# Editing a nanobody against a bacterial transglycosylase SLT domain-containing protein

Target sequence: MVEVEYDLGCSLNVPDKLLTWCDLIITHAGKYNIDPYLVAAVMLQESGGQPDVVSVSGAIGLMQIMPKDGIAASFLCANGPCFAERPSTQELLDPEFNINFGTRMLAGHIEKYGSVRDALKAYGPYDVGYYYADI

Starting nanobody, numbered sequentially along the chain: QVQLVESGGGLVQPGGSLRLSCVASGFTFSLSTMNWFRQAPGKEREFVAGVGGRSKSTYYADSVKGRFTVSRDDAKNTVYLQMNSLKPEDTGVYYCKRWDIDSRVFLWGQGTQVTVSS

A model of the two together, with the target as the first chain:
Amino acid sequence: MVEVEYDLGCSLNVPDKLLTWCDLIITHAGKYNIDPYLVAAVMLQESGGQPDVVSVSGAIGLMQIMPKDGIAASFLCANGPCFAERPSTQELLDPEFNINFGTRMLAGHIEKYGSVRDALKAYGPYDVGYYYADI
Amino acid sequence: QVQLVESGGGLVQPGGSLRLSCVASGFTFSLSTMNWFRQAPGKEREFVAGVGGRSKSTYYADSVKGRFTVSRDDAKNTVYLQMNSLKPEDTGVYYCKRWDIDSRVFLWGQGTQVTVSS
Repeated sequence: MVEVEYDLGCSLNVPDKLLTWCDLIITHAGKYNIDPYLVAAVMLQESGGQPDVVSVSGAIGLMQIMPKDGIAASFLCANGPCFAERPSTQELLDPEFNINFGTRMLAGHIEKYGSVRDALKAYGPYDVGYYYADI
Repeated sequence: QVQLVESGGGLVQPGGSLRLSCVASGFTFSLSTMNWFRQAPGKEREFVAGVGGRSKSTYYADSVKGRFTVSRDDAKNTVYLQMNSLKPEDTGVYYCKRWDIDSRVFLWGQGTQVTVSS
């Protein structure tokens, strides 16, 4: 039994970009009883592990969550702003909050749609869902 | 073989304190994220607290913040949960939990009973 020395960043096999977030990924995936590698895959695709990324559509942070404010506030749905019930940008810039919220959303999609593949489509671009299903 | 063994539970009056321990074997403990969960009768297991392996940061459920403290002693392969100002709502079986990189599942200990009652 041999430990690989430069693998010793955390108890997940993830790219170096995600090592900082490893404990949070494990903790929050455990809270919602989903595979931590699924959370890691979404995080890698959405932000590359960067906690301060803001998309052109206004999605915030590690899990790229649309907030209730900023650019996202301009999106209108049948009953008013689409994202009125979402957290603020300031809340979503906090890595623990972002990961917790994104992981809960992902877990909810898995329950709602009954498969990992369909949940990933609902979370983001459908091409991303097929790629992550292979990880 | 990976094993997690909880101890330190018992019966305590409201406002009292207990210190739980979880001893781990069979893996590289210092890098492992260690979490505490609890299960009240008739309810699902819920997250209580955690401590990171890499970061050593601590995390708490809102219901226990300010009352519970999680810590670790890597030399002893042990994680602790100091529970102060205990309430009847804290009653349940307390489990430690970790992700196992080889088998790709979460591993649970067998649990230790905590009962807060007058």

Every structure and binding verdict here comes from computation rather than measurement.

## Step 1: Phe106→Tyr

The starting nanobody is our first template. Its Phe106, in CDR3, rests on the target's Ala29, Gly30 and Pro36. Is tyrosine positive, negative or null for affinity?

Result: Strongly negative, by prediction. No reliable binding position emerges, perhaps because the hydroxyl suits this nonpolar patch poorly.

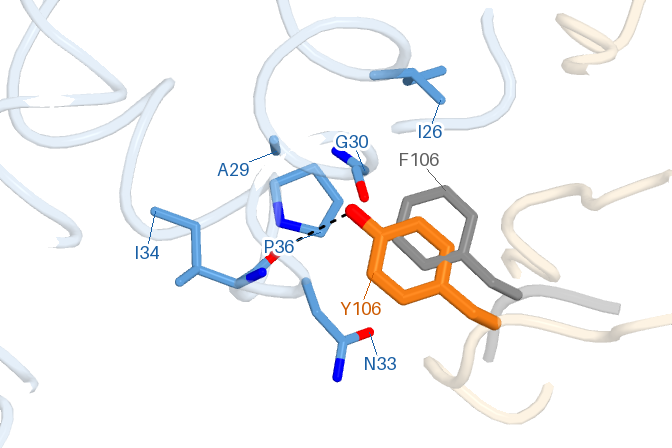
Phe106→Tyr near target Ala29, Gly30 and Pro36, with the old side chain gray, the new one orange and the target blue. Only one of the repeated predictions is pictured each time, with dashes for its possible hydrogen bonds; some don't hold up in repeat predictions, and the text doesn't count them.

## Step 2: Phe106→Trp

Does a larger ring on that patch reduce the binder's hold?

Result: Yes, the predicted hold is reduced. Tryptophan keeps the old contacts, adds target Ile26 and hydrogen-bonds to the Ile34 backbone, but binder Thr33 stops packing against target Asp23. The bulk may shift the fit.

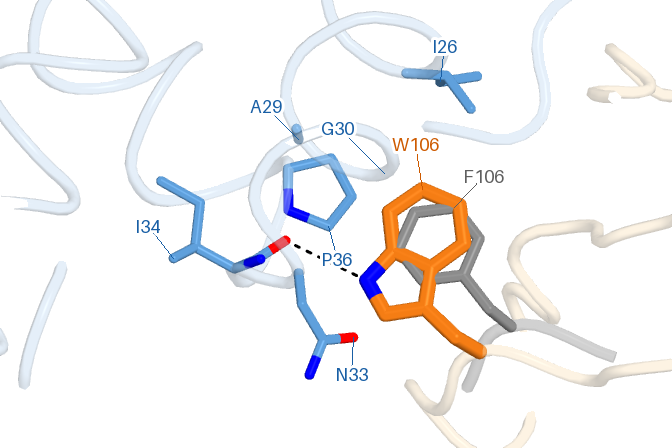
Phe106→Trp near target Ile26, Ile34 and Pro36.

## Step 3: Phe29→Tyr

Phe29, in CDR1, has no lasting target contact. Is binding impaired by tyrosine?

Result: No, predicted binding is roughly preserved. Tyrosine reaches target Leu8 and binder Ser32 hydrogen-bonds to target Ser11, but binder Asn35 loses its bond to target Thr27. Gains and losses seem to cancel, and the template stays.

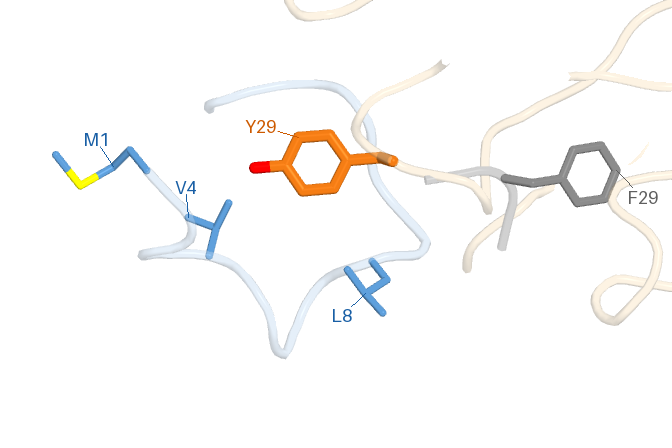
Phe29→Tyr near target Leu8, with the old binder overlaid on the new pose.

## Step 4: Arg54→Leu + Ile101→Arg

Arg54, in CDR2, touches target Gly9 and Leu19 and hydrogen-bonds to Gly9 and Asp23. Ile101, in CDR3, lies against target Ser11 and Leu12. How does the pair rate for affinity?

Result: Very negative in the model, with no dependable placement. Losing arginine's bond or putting charge beside Leu12 could each be responsible.

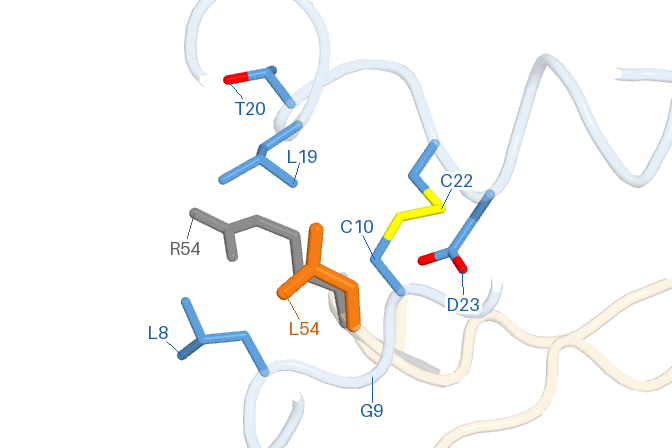
Arg54→Leu near target Gly9, Leu19 and Asp23.

## Step 5: Leu31→Tyr + Gly53→Glu

Leu31, in CDR1, touches target Leu8 and Gly9, while Gly53's backbone, in CDR2, hydrogen-bonds to target Asp23. Do these replacements loosen the hold?

Result: Yes, the predicted hold drops sharply, and the complex becomes uncertain. Glutamate might repel Asp23, though tyrosine could also contribute.

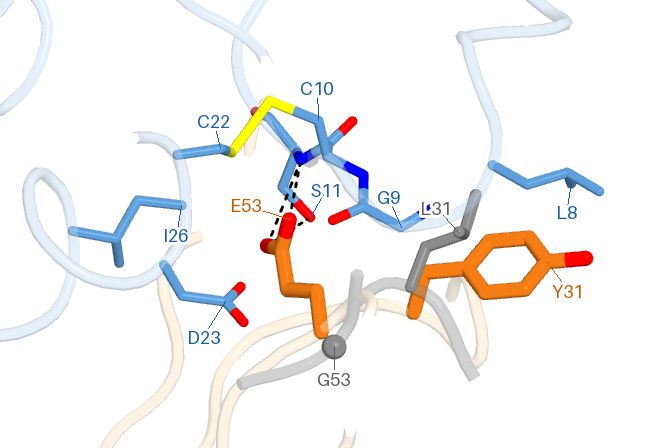
Leu31→Tyr + Gly53→Glu near target Leu8, Gly9 and Asp23.

## Step 6: Phe29→Tyr + Thr33→Ser + Ser57→Phe + Ile101→Tyr

Phe29 and CDR2's Ser57 lack steady contacts. Thr33, in CDR1, bonds to target Asp23 and touches Ile26; Ile101 meets target Ser11 and Leu12. Is binding impaired?

Result: Not at all; predicted binding is enhanced, and this becomes the template. Tyr29 meets target Gly9 and Ser11, Tyr101 extends to Asn13, and Phe57 covers Leu24. Ser33 hydrogen-bonds to target Thr27 and the Asp23 backbone. Broader coverage probably helps, but no single replacement can claim the credit.

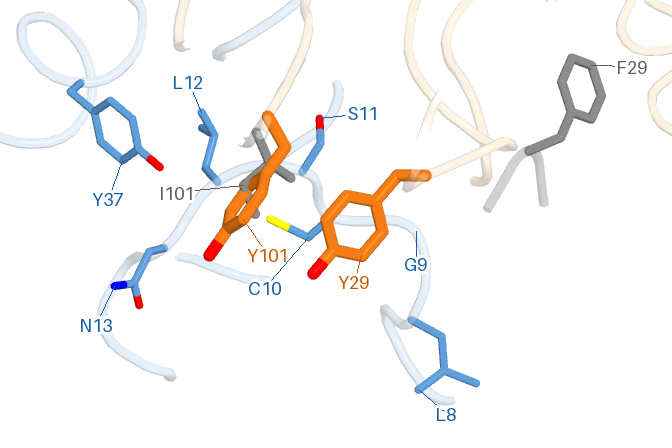
Phe29→Tyr + Ile101→Tyr near target Gly9, Ser11, Leu12 and Asn13.

## Step 7: Ser32→Gln + Gly52→Asp + Arg54→Gly + Arg104→Trp

Ser32 bonds to target Ser11, and CDR2's Gly52 grazes Asp23 and Thr27. Arg54 contacts target Gly9 and Asp23, and CDR3's Arg104 leans on Tyr37. Positive, negative or null?

Result: Strongly negative, the prediction says, with no settled arrangement. Adding an acid beside Asp23 while removing arginines is one plausible cause.

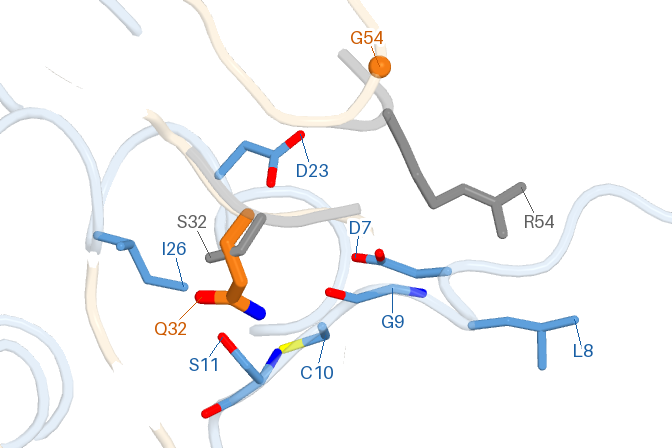
Ser32→Gln + Arg54→Gly overlaid on the earlier pose, near target Gly9, Ser11 and Asp23.

## Step 8: Gly52→Leu + Ser55→Tyr + Phe57→Tyr + Tyr59→Phe

In CDR2, Gly52 skims the target's helix, Ser55 bonds to its Asp23, and Phe57 covers its Leu24. Tyr59 touches target Leu24, Thr27, His28 and Glu96. Is the hold reduced?

Result: Yes, greatly, in the model, which cannot place the binder reliably. Larger residues at 52 and 55 may disrupt the bonding around Asp23.

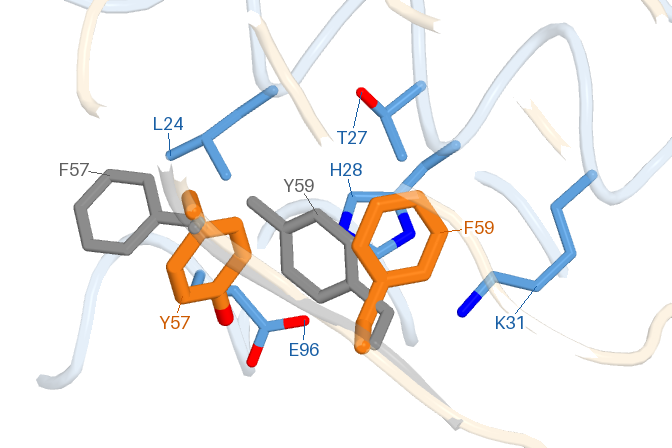
Phe57→Tyr + Tyr59→Phe overlaid on the earlier pose, near target Leu24, His28 and Glu96.

## Step 9: Asn35→Lys + Val51→Ile

Asn35, in CDR1, now bonds to target Thr27's backbone, and CDR2's Val51 brushes Thr27. Is binding impaired?

Result: Yes, predicted binding is badly impaired, leaving no trustworthy complex. Lysine may be too long here, or repelled by target Lys31, though isoleucine's role is untested.

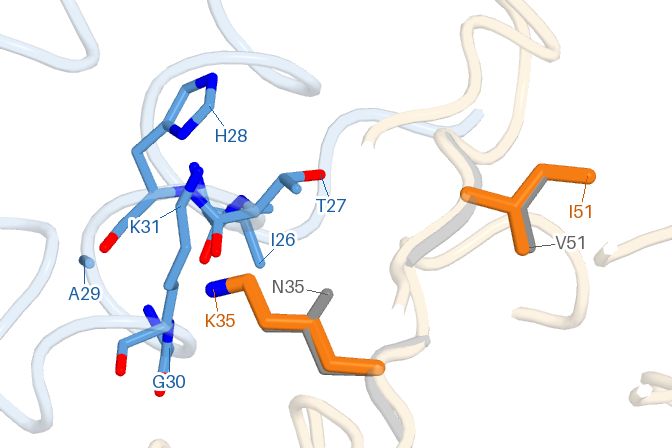
Asn35→Lys + Val51→Ile overlaid on the earlier pose, near target Thr27 and Lys31.

## Step 10: Asn35→Tyr + Gly52→Leu

Both original residues face target Thr27, Asn35 bonding and Gly52 just grazing. How do these replacements rate?

Result: Heavily negative for predicted affinity, with the binder's position unresolved. Space against the helix is probably limited.

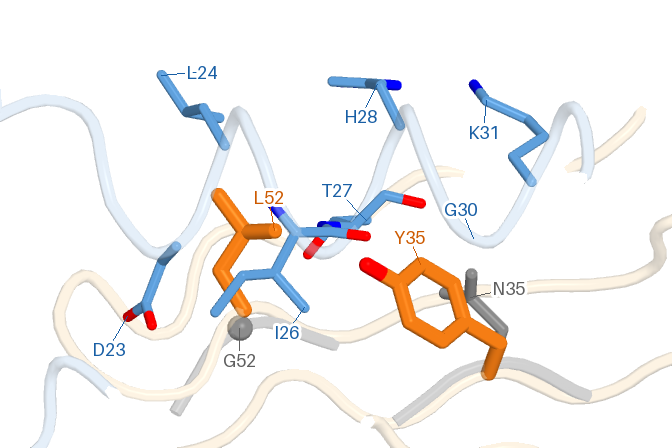
Asn35→Tyr + Gly52→Leu overlaid on the earlier pose, near target Asp23 and Thr27.

## Step 11: Leu31→Phe + Asn35→Tyr + Lys97→Gly + Arg104→Asn

Leu31 now skims target Gly9 and Asp23. Asn35 bonds to target Thr27, CDR3's Lys97 bonds to Gly30 and Asn33, and Arg104 touches Tyr37. Does the hold weaken?

Result: Yes, the computed hold is far weaker, and no clear docking emerges. Losing the hydrogen bonds from 35 and 97 could explain it.

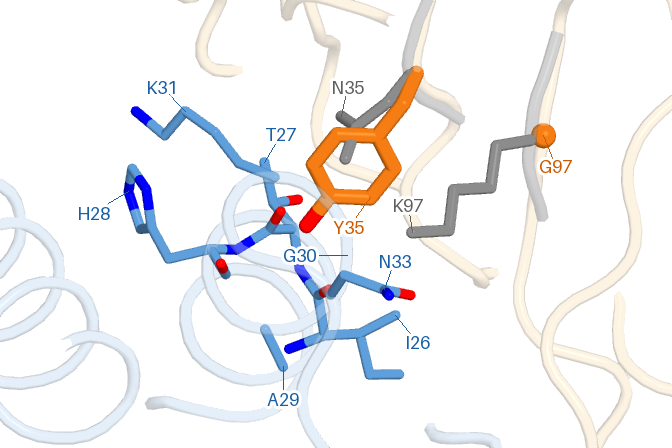
Asn35→Tyr + Lys97→Gly overlaid on the earlier pose, near target Thr27, Gly30 and Asn33.

## Step 12: Tyr29→Phe + Gly53→Asn + Arg54→Ile + Ser55→Arg

Tyr29 touches target Gly9 and Ser11, while binder residues 53–55 all hydrogen-bond to target Asp23. Is binding impaired?

Result: Yes, impaired, by prediction. The nanobody docks differently: Asn53 and Ile54 bond through their backbones to target Asp35, and Phe29 loses steady contact. The altered loop apparently finds a poorer home at another aspartate.

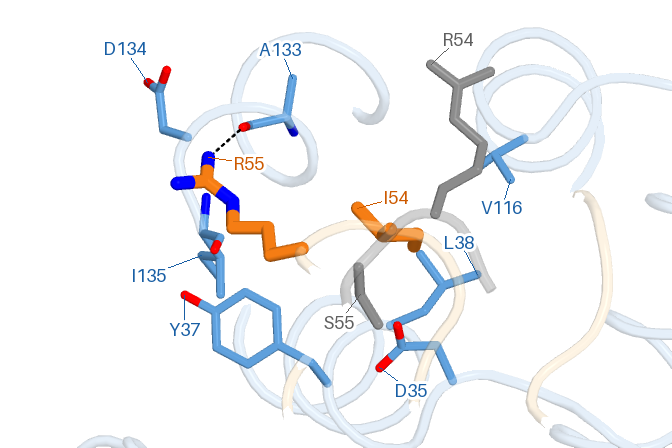
Arg54→Ile + Ser55→Arg near target Asp35, Tyr37 and Leu38, with the old binder overlaid on the new pose.

## Step 13: Arg54→Leu

Arg54 lies against target Gly9, its backbone bonded to Asp23. Is leucine alone positive, negative or null?

Result: Strongly negative in the model, with no convincing placement. This template may need the positive charge near the target's aspartates, though the contacts don't settle it.

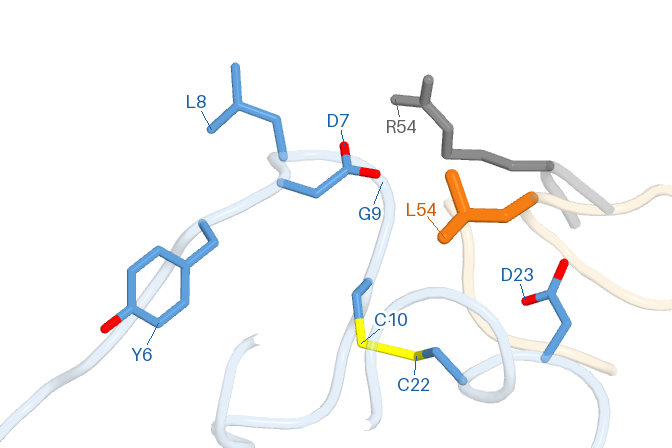
Arg54→Leu near target Asp7, Gly9 and Asp23.

## Step 14: Tyr59→Thr

Tyr59 spans target Leu24, Thr27, His28 and Glu96. Does a smaller side chain reduce the hold?

Result: No, the predicted hold becomes firmer, giving a new template. Threonine only grazes the target, but binder Phe57 reaches target Thr27, and binder Arg54 touches target Leu8 and bonds to its backbone. Removing the ring may let CDR2 settle better.

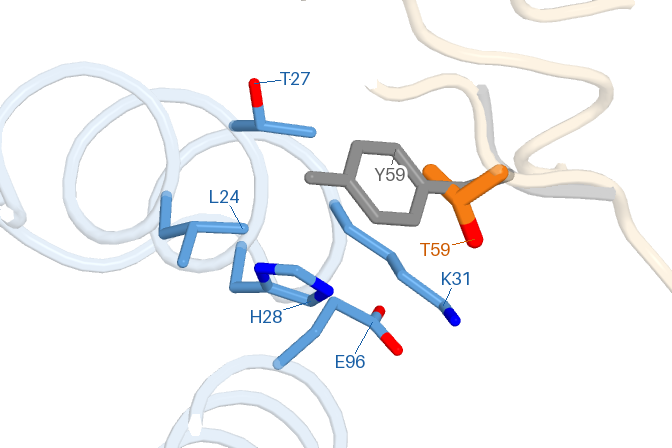
Tyr59→Thr near target Thr27, Lys31 and Glu96.

## Step 15: Leu31→Arg + Arg54→Leu

Leu31 now brushes target Asp7 and Asp23, while Arg54 bonds to both Leu8 and Asp23. Is binding impaired by exchanging them?

Result: No, predicted binding is enhanced, and the template takes both. Arg31 meets target Leu8. Leu54 nestles against target Gly9, Cys10, Cys22 and Asp23, keeping the backbone bond. Binder Thr28 and Ser30 gain backbone-to-backbone bonds with target Asp7.

Leu54 fared badly before, so context matters. Arg31 may restore the lost charge, but Thr59 is also new since then.

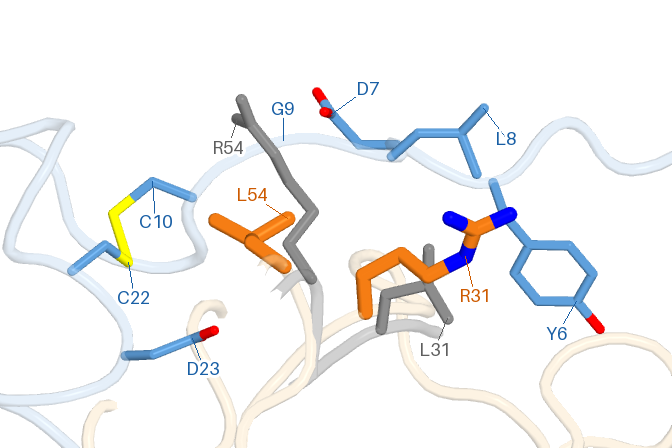
Leu31→Arg + Arg54→Leu near target Leu8, Cys10, Cys22 and Asp23.

## Step 16: Tyr29→His + Phe106→Asp

Tyr29 lies along target Asp7, Gly9, Cys10 and Ser11; Phe106 covers Ile26, Ala29, Gly30 and Pro36. How does the pair rate?

Result: Very negative, as computed, with no dependable complex. Charge on the nonpolar patch is a likely cost, though histidine may matter too.

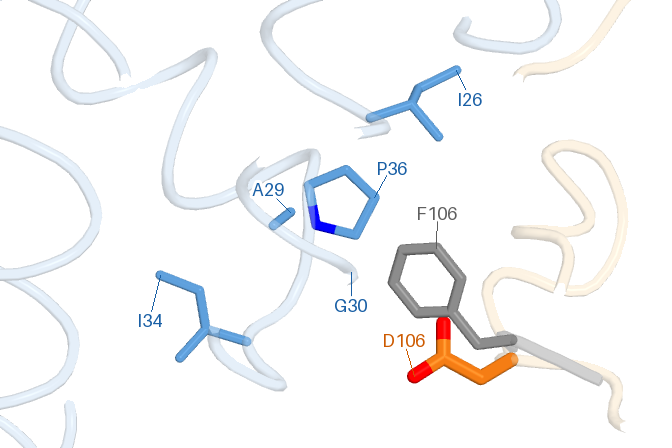
Phe106→Asp overlaid on the earlier pose, near target Ile26, Ala29 and Pro36.

## Step 17: Arg104→Ala

Arg104 leans on target Tyr37. Does alanine reduce the hold?

Result: Yes, the predicted hold falls sharply. Alanine makes no lasting contact, and binder residues 28–30 lose some contacts with target Tyr6 and Asp7. Arginine may steady the whole orientation.

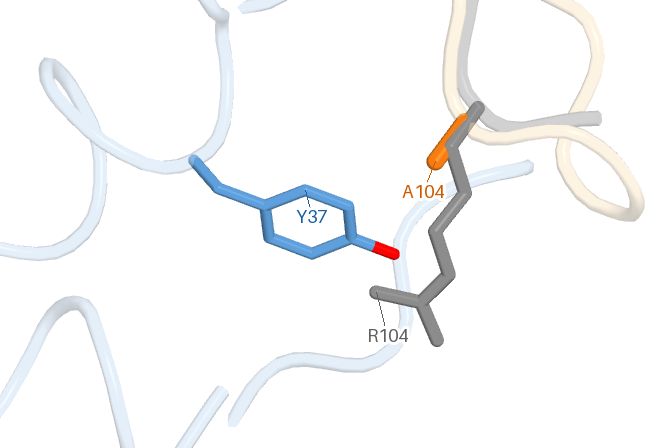
Arg104→Ala near target Tyr37.

## What this target wants

The best design comes from step 15 and is predicted to bind far better than the start. It carries Phe29→Tyr + Leu31→Arg + Thr33→Ser + Arg54→Leu + Ser57→Phe + Tyr59→Thr + Ile101→Tyr.

Final sequence: QVQLVESGGGLVQPGGSLRLSCVASGFTYSRSSMNWFRQAPGKEREFVAGVGGLSKFTTYADSVKGRFTVSRDDAKNTVYLQMNSLKPEDTGVYYCKRWDYDSRVFLWGQGTQVTVSS

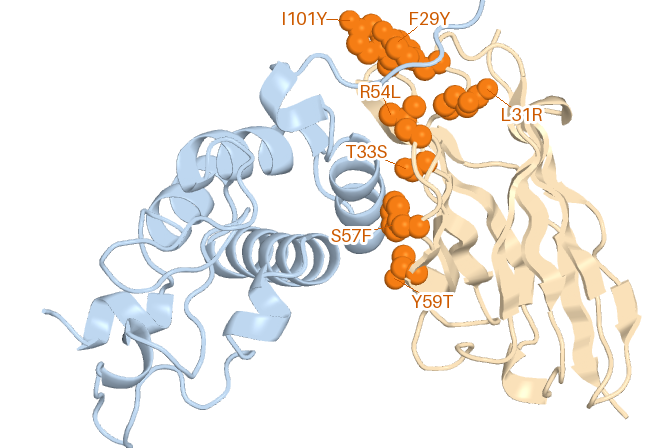
The final complex, with the target pale blue, the binder pale orange and changed side chains as orange spheres.

Along the target's helix, the predictions favor compact hydrogen-bonding residues: binder Gly53, Ser55 and Ser33 around target Asp23, and Ser33 and Asn35 at target Thr27. Binder Lys97 bonds near the helix's end.

They favor rings on the surrounding surfaces: binder Phe106 on the target's Ala29–Gly30–Pro36 patch, Phe57 over Leu24, and Tyr29, Trp99 and Tyr101 along the loop around Ser11. The CDR1 backbone pairs with target Asp7. Arginine is favored at binder position 104, and threonine over tyrosine at 59.

They disfavor tyrosine or tryptophan at 106, and Leu54 without its final companions, Arg31 and Thr59. Larger residues at 35, 52, 53 and 55, and acids near target Asp23, also look best avoided, though those were tested only in combinations.